Reshaping a nanobody against peptide deformylase

The target is peptide deformylase from the Parcubacteria group, possibly a single domain of the protein: MNIVKYPSPILKKKAKNIKEITKEHVQRIPEMIRTMDANEGIGLAAPQVGISERMIIVKDGEQNLAFFNPRILKKGKAQETEEEGCLSLPGLFTKLRRASQVEVVAQDAKGKPVYVTAKGLSARILQHEIDHLEGKLIINRVSPIARLKLRKQLKAIAKTGSYGHKPPATPQSSS

The starting binder is a 113-residue nanobody: EVQLVESGGGVVQPGGSLRLSCVASRIISSSSTRAWYRQTPGNQRDWLATITGRGITQYADSVKGRFTVSRDNAKNTVYLQMNSLRPEDTALYYCRDVSNDYWGQGTLVTVSS

Co-folded model of the target and the binder:
């Protein structure tokens, strides 16, 4: 699959809820994992591969987790500010404040409810990927002044498909 | 050759609590993803809970709010804290290492008055 880049309209749309998880949806799991890995991502949302449906992949070490119809139930009060990148904004990185713990409900590949808790980096990845399902990019989370400072990078991405060299090796990068 | 050993099963009254342990051998990475399952006679194993190396926890609807999975990586051990036990929780409880598909031999939990 190919990564959809800013400013593609699909990245701004709310993804559709999956009413019934089909064999085709399940077969997308390995394809999305391969696409995420080929681009050195630690998370991927279906809109980033041109599919406007509520499906995400989260990397946890050597394991990959797939969630259908994920929804944040609760954000912890503690917050952390860390740098984030996005596969749909190649070369762009910005600091974002996110909840350090989240509770999420989703469906597994069989359509059964699963209840998820995550902290630190994992909580950040979940919030990032669920944002994609709401049509939100990391640039939608920064102040207007910070957004203005990113304008050169955004123009480069829109024109050529990337900005500069590969992302820094920091652990907070995500798709 | 047993790679995972469950313990802590027993007999408990309805409403009671038990804590199961699963110790993994040194061959199994202390950061591997571990899961708990249970099985009643004549049925397939039911998934209950998972804990990843980075501490993401996942619960089936049937046990959410009653069961808590945790880990102690220094001891290569995962735990299942079971509260508000019901007779339908009576089962053989298995620990699984998801990455390598290893299973323990199980520990029996009986909930009866």
């Amino acid at each position: 699959m190919n990564i959809v880049k800013y400013p593609s309209p699909i990245l701004k749309k709310k993804a559709k809820n999956i009413k019934e998880i089909t064999k085709e949806h399940v077969q997308r799991i390995p394809e999305m994992i391969r696409t995420m890995d080929a681009n050195e991502g630690i998370g991927l949302a279906a809109p980033q591969v041109g599919i406007s449906e509520r499906m995400i992949i989260v990397k946890d070490g050597e394991q990959n987790l797939a969630f259908f119809n994920p929804r944040i139930l609760k954000k912890g009060k503690a917050q952390e500010t860390e740098e984030e990148g996005c596969l749909s904004l190649p070369g762009l990185f910005t600091k974002l404040r996110r909840a350090s713990q989240v509770e999420v409900v989703a469906q597994d590949a069989k359509g059964k409810p699963v209840y998820v808790t995550a902290k630190g980096l994992s909580a950040r990845i979940l919030q990032h990927e669920i944002d994609h399902l709401e049509g939100k990019l990391i640039i939608n989370r920064v102040s207007p002044i910070a957004r203005l400072k990113l304008r050169k990078q955004l123009k480069a991405i829109a024109k050529t498909g990337s900005y500069g060299h590969k992302p820094p090796a920091t652990p907070q990068s995500s798709s | 050759e047993v790679q995972l050993v469950e313990s802590g099963g027993g007999v408990v009254q309805p409403g009671g609590s038990l804590r199961l342990s699963c110790v993994a051998s040194r061959i199994i990475s202390s950061s591997s993803t571990r899961a708990w399952y249970r099985q009643t006679p004549g049925n397939q194993r039911d998934w209950l809970a998972t804990i990843t190396g980075r501490g993401i926890t996942q619960y089936a609807d049937s046990v959410k709010g009653r069961f808590t999975v945790s880990r102690d990586n220094a001891k290569n051990t995962v735990y299942l804290q079971m509260n508000s036990l019901r007779p339908e929780d009576t089962a053989l409880y298995y620990c699984r290492d998801v990455s390598n598909d290893y299973w323990g031999q199980g520990t029996l939990v009986t909930v009866s008055s």

The site is a stretch of target strands, including Asp60, Gln63, Leu65, Phe67 and the run from Val114 to Thr117, with Ser122 on a neighboring helix. The nanobody meets it mainly through CDR2, helped by framework residues Trp47, Asp61 and Lys64. Numbering runs sequentially along each chain, not by an antibody scheme.

Every structure and outcome here comes from computation, and none from an assay. Each mutant is built on and compared with the reference, the best design so far. Changes always refer to the binder.

1. The first mutant is p.Ile56Lys/p.Tyr59Glu, both in CDR2. Ile56 rests against the target's Asp60, Leu65 and Ser122, while Tyr59 hydrogen-bonds to target Tyr115, backbone to backbone. Under these changes, the interface is predicted to become far weaker. No reliable pose emerges. A charged lysine may be a poor substitute for isoleucine beside Leu65, though the glutamate could share the blame.

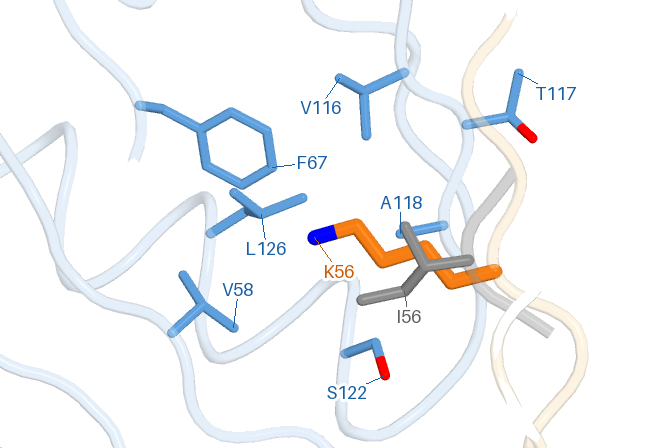
p.Ile56Lys laid onto the reference pose near target Val58, Phe67 and Ser122, with the old side chain gray, the new one orange and target residues blue. Throughout, dashed lines are the polar contacts of just the one model drawn; the text goes by what most predictions agree on, which may be fewer bonds.

2. Next, p.Ile56Phe/p.Asn100Asp puts a ring in place of the same isoleucine and alters CDR3's Asn100, which has no lasting contact with the target. The pair makes for a far worse predicted binder, again without a trustworthy pose. Since only Ile56 sits in the interface, the likelier explanation is that its space suits a compact aliphatic group better than a ring. The added negative charge cannot be ruled out.

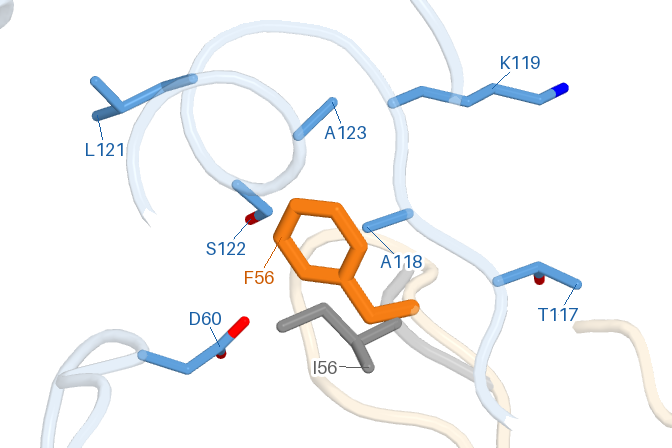
p.Ile56Phe laid onto the reference pose, with target Asp60, Ala118, Leu121 and Ser122.

3. In p.Thr52Ser/p.Val98Ile, CDR2's Thr52 hydrogen-bonds to target Asp60 and leans on both it and Leu65, while CDR3's Val98 only grazes target Gln63. The modelled complex seems more loosely bound. Ser52 keeps its contacts with Asp60 but no longer reaches Leu65, and Ile98 remains marginal. Serine is threonine without the methyl group, so that small nonpolar contact probably matters.

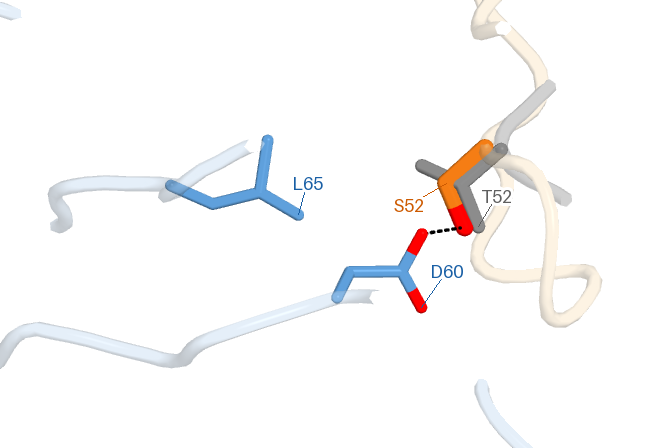
p.Thr52Ser beside target Asp60 and Leu65.

4. The mutant p.Thr33Leu/p.Tyr59Pro changes CDR1's Thr33, which lies against target Gln63, and Tyr59, the backbone partner of target Tyr115. What it produces is far weaker predicted binding, and the nanobody cannot be placed with confidence. Proline has no amide hydrogen and restricts the backbone, so it may well disrupt the pairing with the target strand. The larger Leu33 could also crowd Gln63.

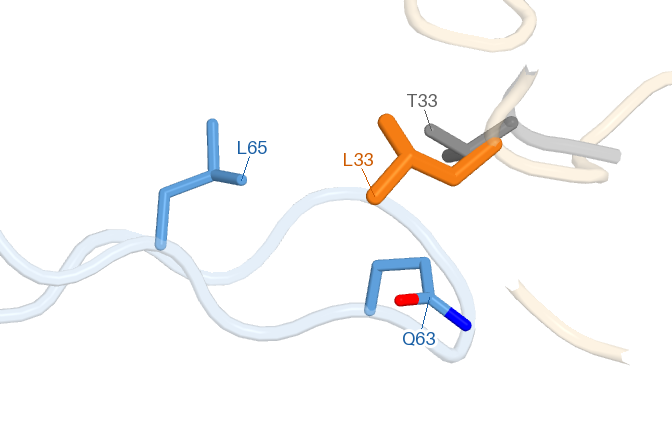
p.Thr33Leu laid onto the reference pose next to target Gln63 and Leu65.

5. With p.Thr52Ser/p.Val98Ala, the threonine touching target Asp60 and Leu65 again becomes serine, and the valine near Gln63 shrinks. The interface is predicted to weaken. Ser52 retains only its hydrogen bond to Asp60, and Ala98 makes no consistent contact. Binder Thr33 also loses Gln63, and Ile56 loses Asp60. Seeing a decline with either a larger or a smaller residue at 98 points toward the shared serine.

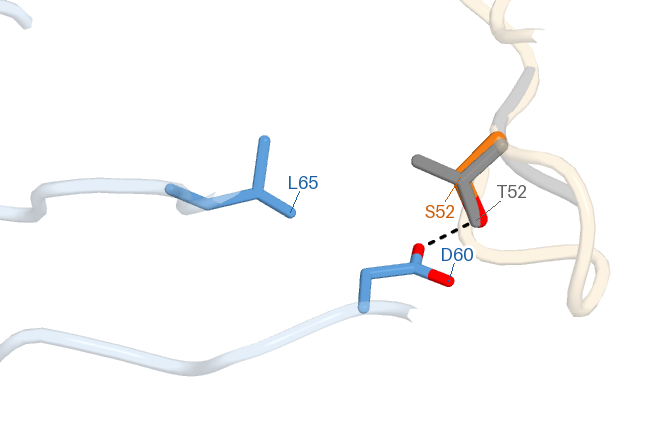
p.Thr52Ser with target Asp60 and Leu65, in the mutant that also carries p.Val98Ala.

6. Both changes in p.Thr57Ile/p.Tyr59Val fall where CDR2 runs along the target strand. Thr57 bonds to target Thr117 through backbone and side chain, and Tyr59 pairs with the backbone of Tyr115. The result is a better predicted binder, which becomes the reference. Ile57 and Val59 keep the backbone bonds, while the side-chain bond to Thr117 disappears. The contacts do not explain the gain, though both new residues favor strand conformations and might steady the pairing.

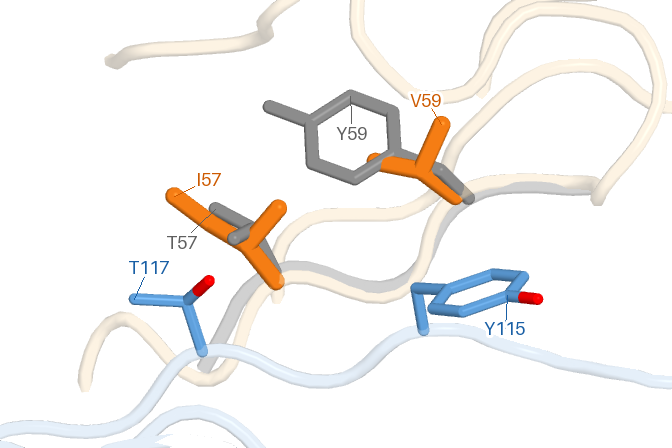
p.Thr57Ile/p.Tyr59Val alongside target Tyr115 and Thr117.

7. The mutant p.Thr52Ala/p.Gln58Asn removes the hydroxyl with which Thr52 bonds to target Asp60 and shortens CDR2's Gln58, which in this reference rests on target Phe67. The complex is predicted to be far more loosely bound, with no dependable pose. Alanine cannot make the side-chain bond that serine preserved, and a short, polar asparagine may serve Phe67 poorly. Either or both could be responsible.

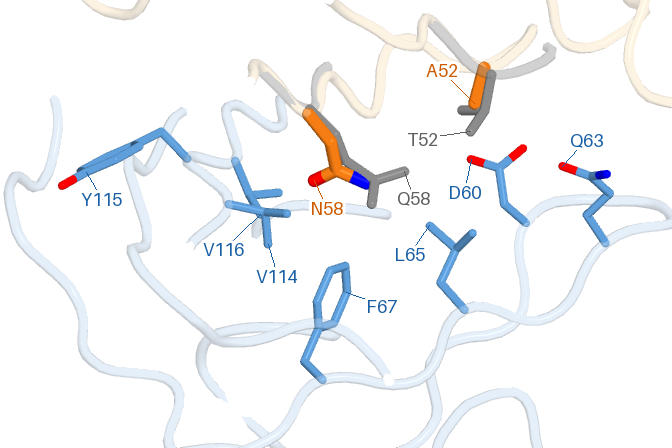
p.Thr52Ala/p.Gln58Asn laid onto the reference pose, with target Asp60, Leu65, Phe67 and Val116.

8. In p.Ser32Leu/p.Thr52Trp, CDR1's Ser32 has no regular target contact, and Thr52 gives up its place against Asp60 and Leu65 to a much larger residue. This produces weaker predicted binding. Leu32 stays out of the interface, while Trp52 lies against Gln63 and Leu65 without bonding to Asp60. The backbone of binder Gly53 picks up a bond to Asp60, but Thr33 loses Gln63 and Gln58 loses Phe67. The bulky ring apparently gains its own contacts at its neighbors' expense.

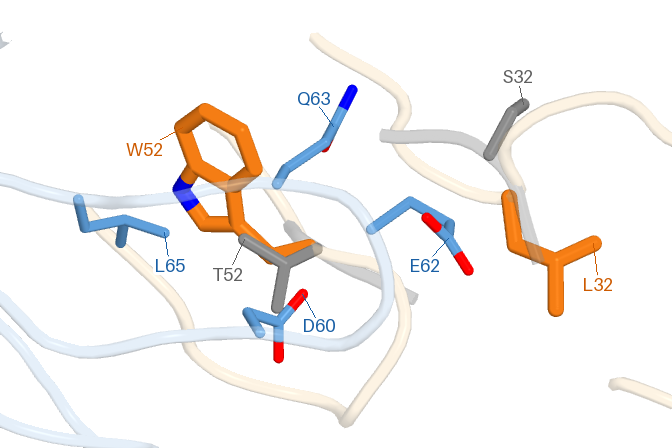
p.Ser32Leu/p.Thr52Trp near target Asp60, Glu62, Gln63 and Leu65.

9. Next comes p.Gln58Leu/p.Val59Phe, where Gln58 touches target Phe67 and Val59 pairs with the backbone of Tyr115. The interface is predicted to become stronger, and this mutant takes over as the reference. Leu58 nestles against Phe67, Val114 and Val116, Phe59 keeps the backbone bond, and Gly53 gains a backbone bond to Asp60. Covering a hydrophobic patch with leucine instead of a polar amide is a plausible cause, although the two changes are not tested separately.

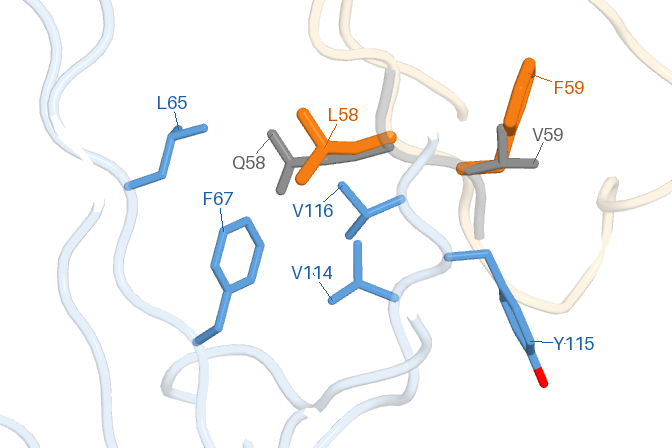
p.Gln58Leu/p.Val59Phe with target Phe67, Val114, Tyr115 and Val116.

10. The mutant p.Phe59His/p.Val98His replaces the backbone partner of target Tyr115 and the valine that brushes Gln63. It makes for an essentially unchanged predicted binder, so the reference stays. His59 preserves the backbone bond, His98 still hardly reaches Gln63, and binder Thr33 gains a hydrogen bond to Gln63. Position 59 seems to contribute mostly through its main chain, leaving some freedom in the side chain.

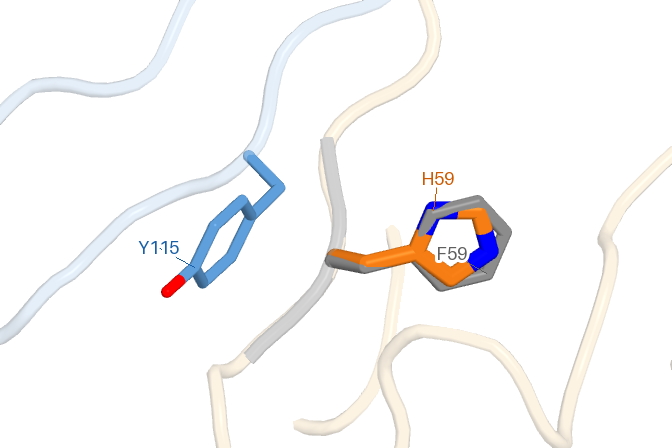
p.Phe59His beside target Tyr115.

11. In p.Arg54Pro/p.Leu58Arg, CDR2's Arg54 lies against target Asp60 and bonds to it through its backbone, while Leu58 covers Phe67, Val114 and Val116. The modelled complex seems far more loosely bound, and no convincing pose is found. Each change has a likely cost: proline cannot donate a backbone hydrogen bond, and arginine brings a charge onto a nonpolar patch.

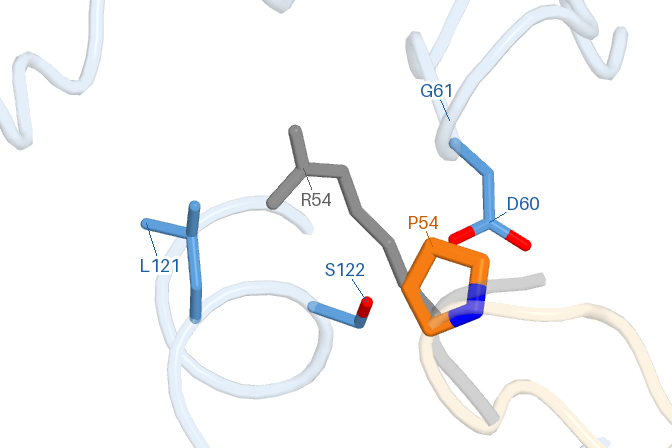
p.Arg54Pro near target Asp60, Gly61, Leu121 and Ser122.

12. The pair p.Leu58Phe/p.Val98Leu enlarges both the leucine on the target's hydrophobic patch and the valine at the fringe of Gln63. It produces far weaker predicted binding. Phe58 holds the patch and adds Leu65, Leu98 has no stable contact, and Thr33 gains a hydrogen bond to Gln63. However, binder Trp47 loses Val114, and Gly53 loses its bond to Asp60. The ring may be too large, easing the surrounding interface apart even as it touches more of the target.

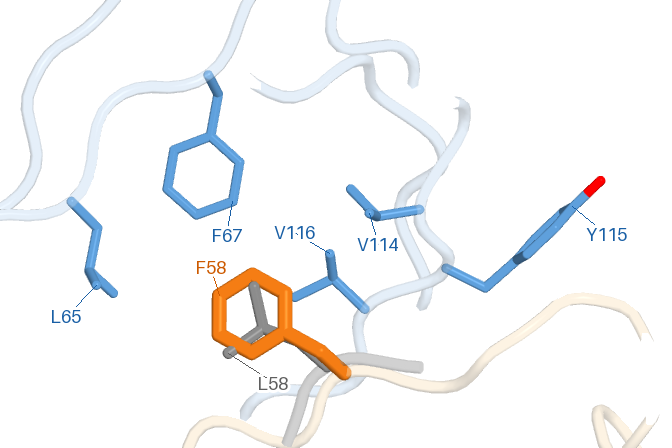
p.Leu58Phe among target Leu65, Phe67, Val114 and Val116.

13. With p.Leu58Val/p.Ser99Lys, the leucine on that patch shrinks, and CDR3's Ser99, which hydrogen-bonds to target Gln63, becomes long and charged. The interface is predicted to be about as strong as before, leaving the reference in place. Val58 still reaches Phe67, Val114 and Val116, Lys99 trades the Gln63 bond for a salt bridge with target Glu62, and Gly53 loses its bond to Asp60. A smaller aliphatic residue appears acceptable at 58, unless the salt bridge is masking a loss.

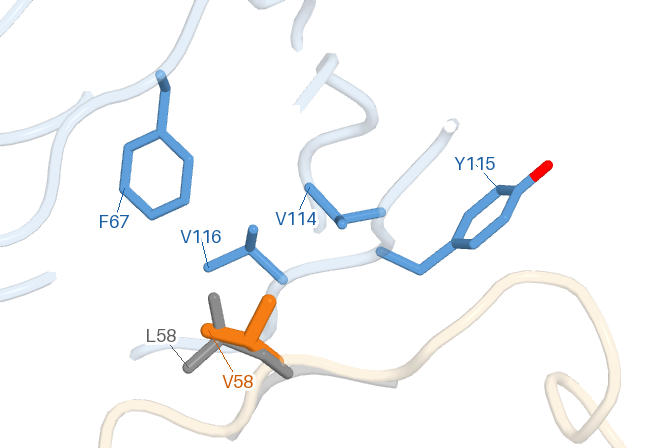
p.Leu58Val with target Phe67, Val114, Tyr115 and Val116.

14. The mutant p.Arg54His/p.Ile57Thr changes the arginine whose backbone bonds to target Asp60 and the isoleucine paired with Thr117. It makes for much the same predicted binder and is not carried forward. His54 keeps the existing contacts and adds hydrogen bonds to Asp60 and the backbone of Gly61, while Thr57 recovers its side-chain bond to Thr117. These extra bonds bring no evident benefit, perhaps because they merely replace bonds to water.

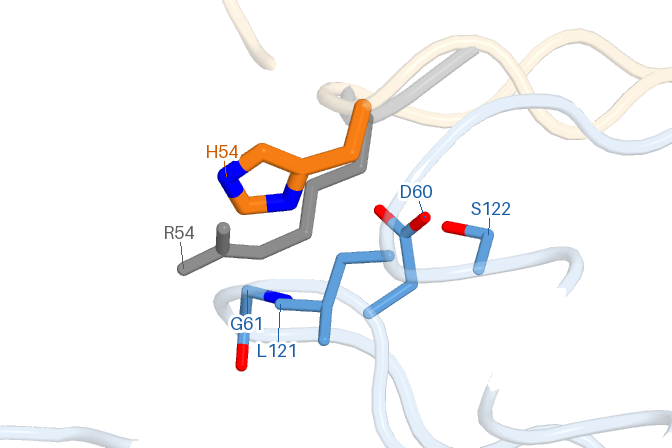
p.Arg54His near target Asp60, Gly61, Leu121 and Ser122.

15. In p.Ile57Leu/p.Ser99Gly, Ile57 pairs with the backbone of target Thr117, and Ser99 hydrogen-bonds to Gln63. The modelled complex seems more tightly bound, making this the new reference. Leu57 keeps the backbone bond, and Gly99 only skims Gln63. Nothing in the contacts accounts for the improvement, and neither change can be singled out, but the serine's bond is evidently dispensable.

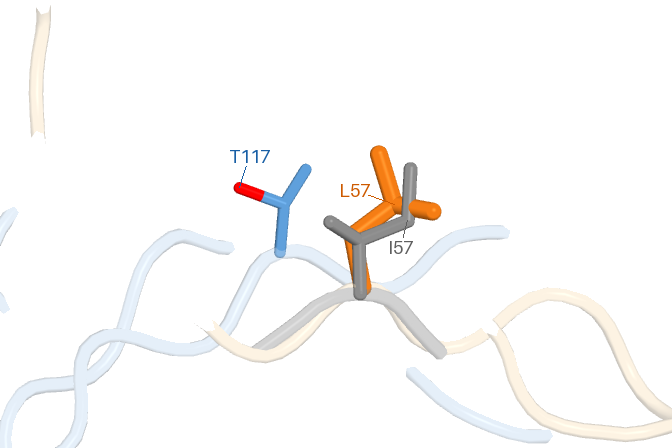
p.Ile57Leu beside target Thr117.

Mutant 15 is the best design overall, with a confidently modelled interface and far better predicted binding than the start. Its net changes are p.Thr57Leu/p.Gln58Leu/p.Tyr59Phe/p.Ser99Gly, accumulated through mutants 6, 9 and 15.

The final sequence is: EVQLVESGGGVVQPGGSLRLSCVASRIISSSSTRAWYRQTPGNQRDWLATITGRGILLFADSVKGRFTVSRDNAKNTVYLQMNSLRPEDTALYYCRDVGNDYWGQGTLVTVSS

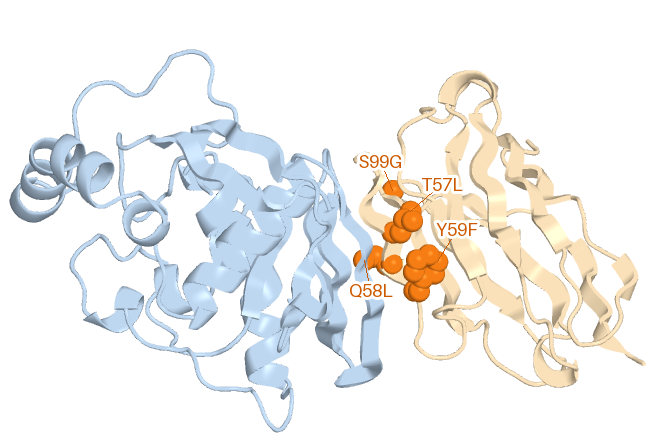
The final complex, with the target pale blue, the binder pale orange and the side chains that differ from the start shown as orange spheres.

So what does this target want? The predictions favor a CDR2 that pairs its backbone with the target strand, binder position 57 with Thr117 and 59 with Tyr115. The side chains there have some latitude, with leucine and phenylalanine in the best design. Between them, position 58 does best with a modest aliphatic residue, leucine or perhaps valine, covering target Phe67, Val114 and Val116.

At the other end of the site, the predictions favor threonine at binder position 52, offering a hydroxyl to target Asp60 and a methyl to Leu65, with the backbones of 53 and 54 also bonding to Asp60. They favor keeping Ile56 against Leu65 and Ser122. Framework Trp47, Asp61 and Lys64, never varied here, complete the interface around target Pro113, Val114 and Tyr115, while CDR3 makes little direct contact.

The substitutions to avoid, all judged from paired changes, are proline at the backbone-bonding positions 54 and 59, lysine or phenylalanine at 56, asparagine, arginine or phenylalanine at 58, and serine, alanine or tryptophan at 52. Overall, the predictions favor intact backbone bonds and well-sized nonpolar side chains over added bulk or extra polar contacts.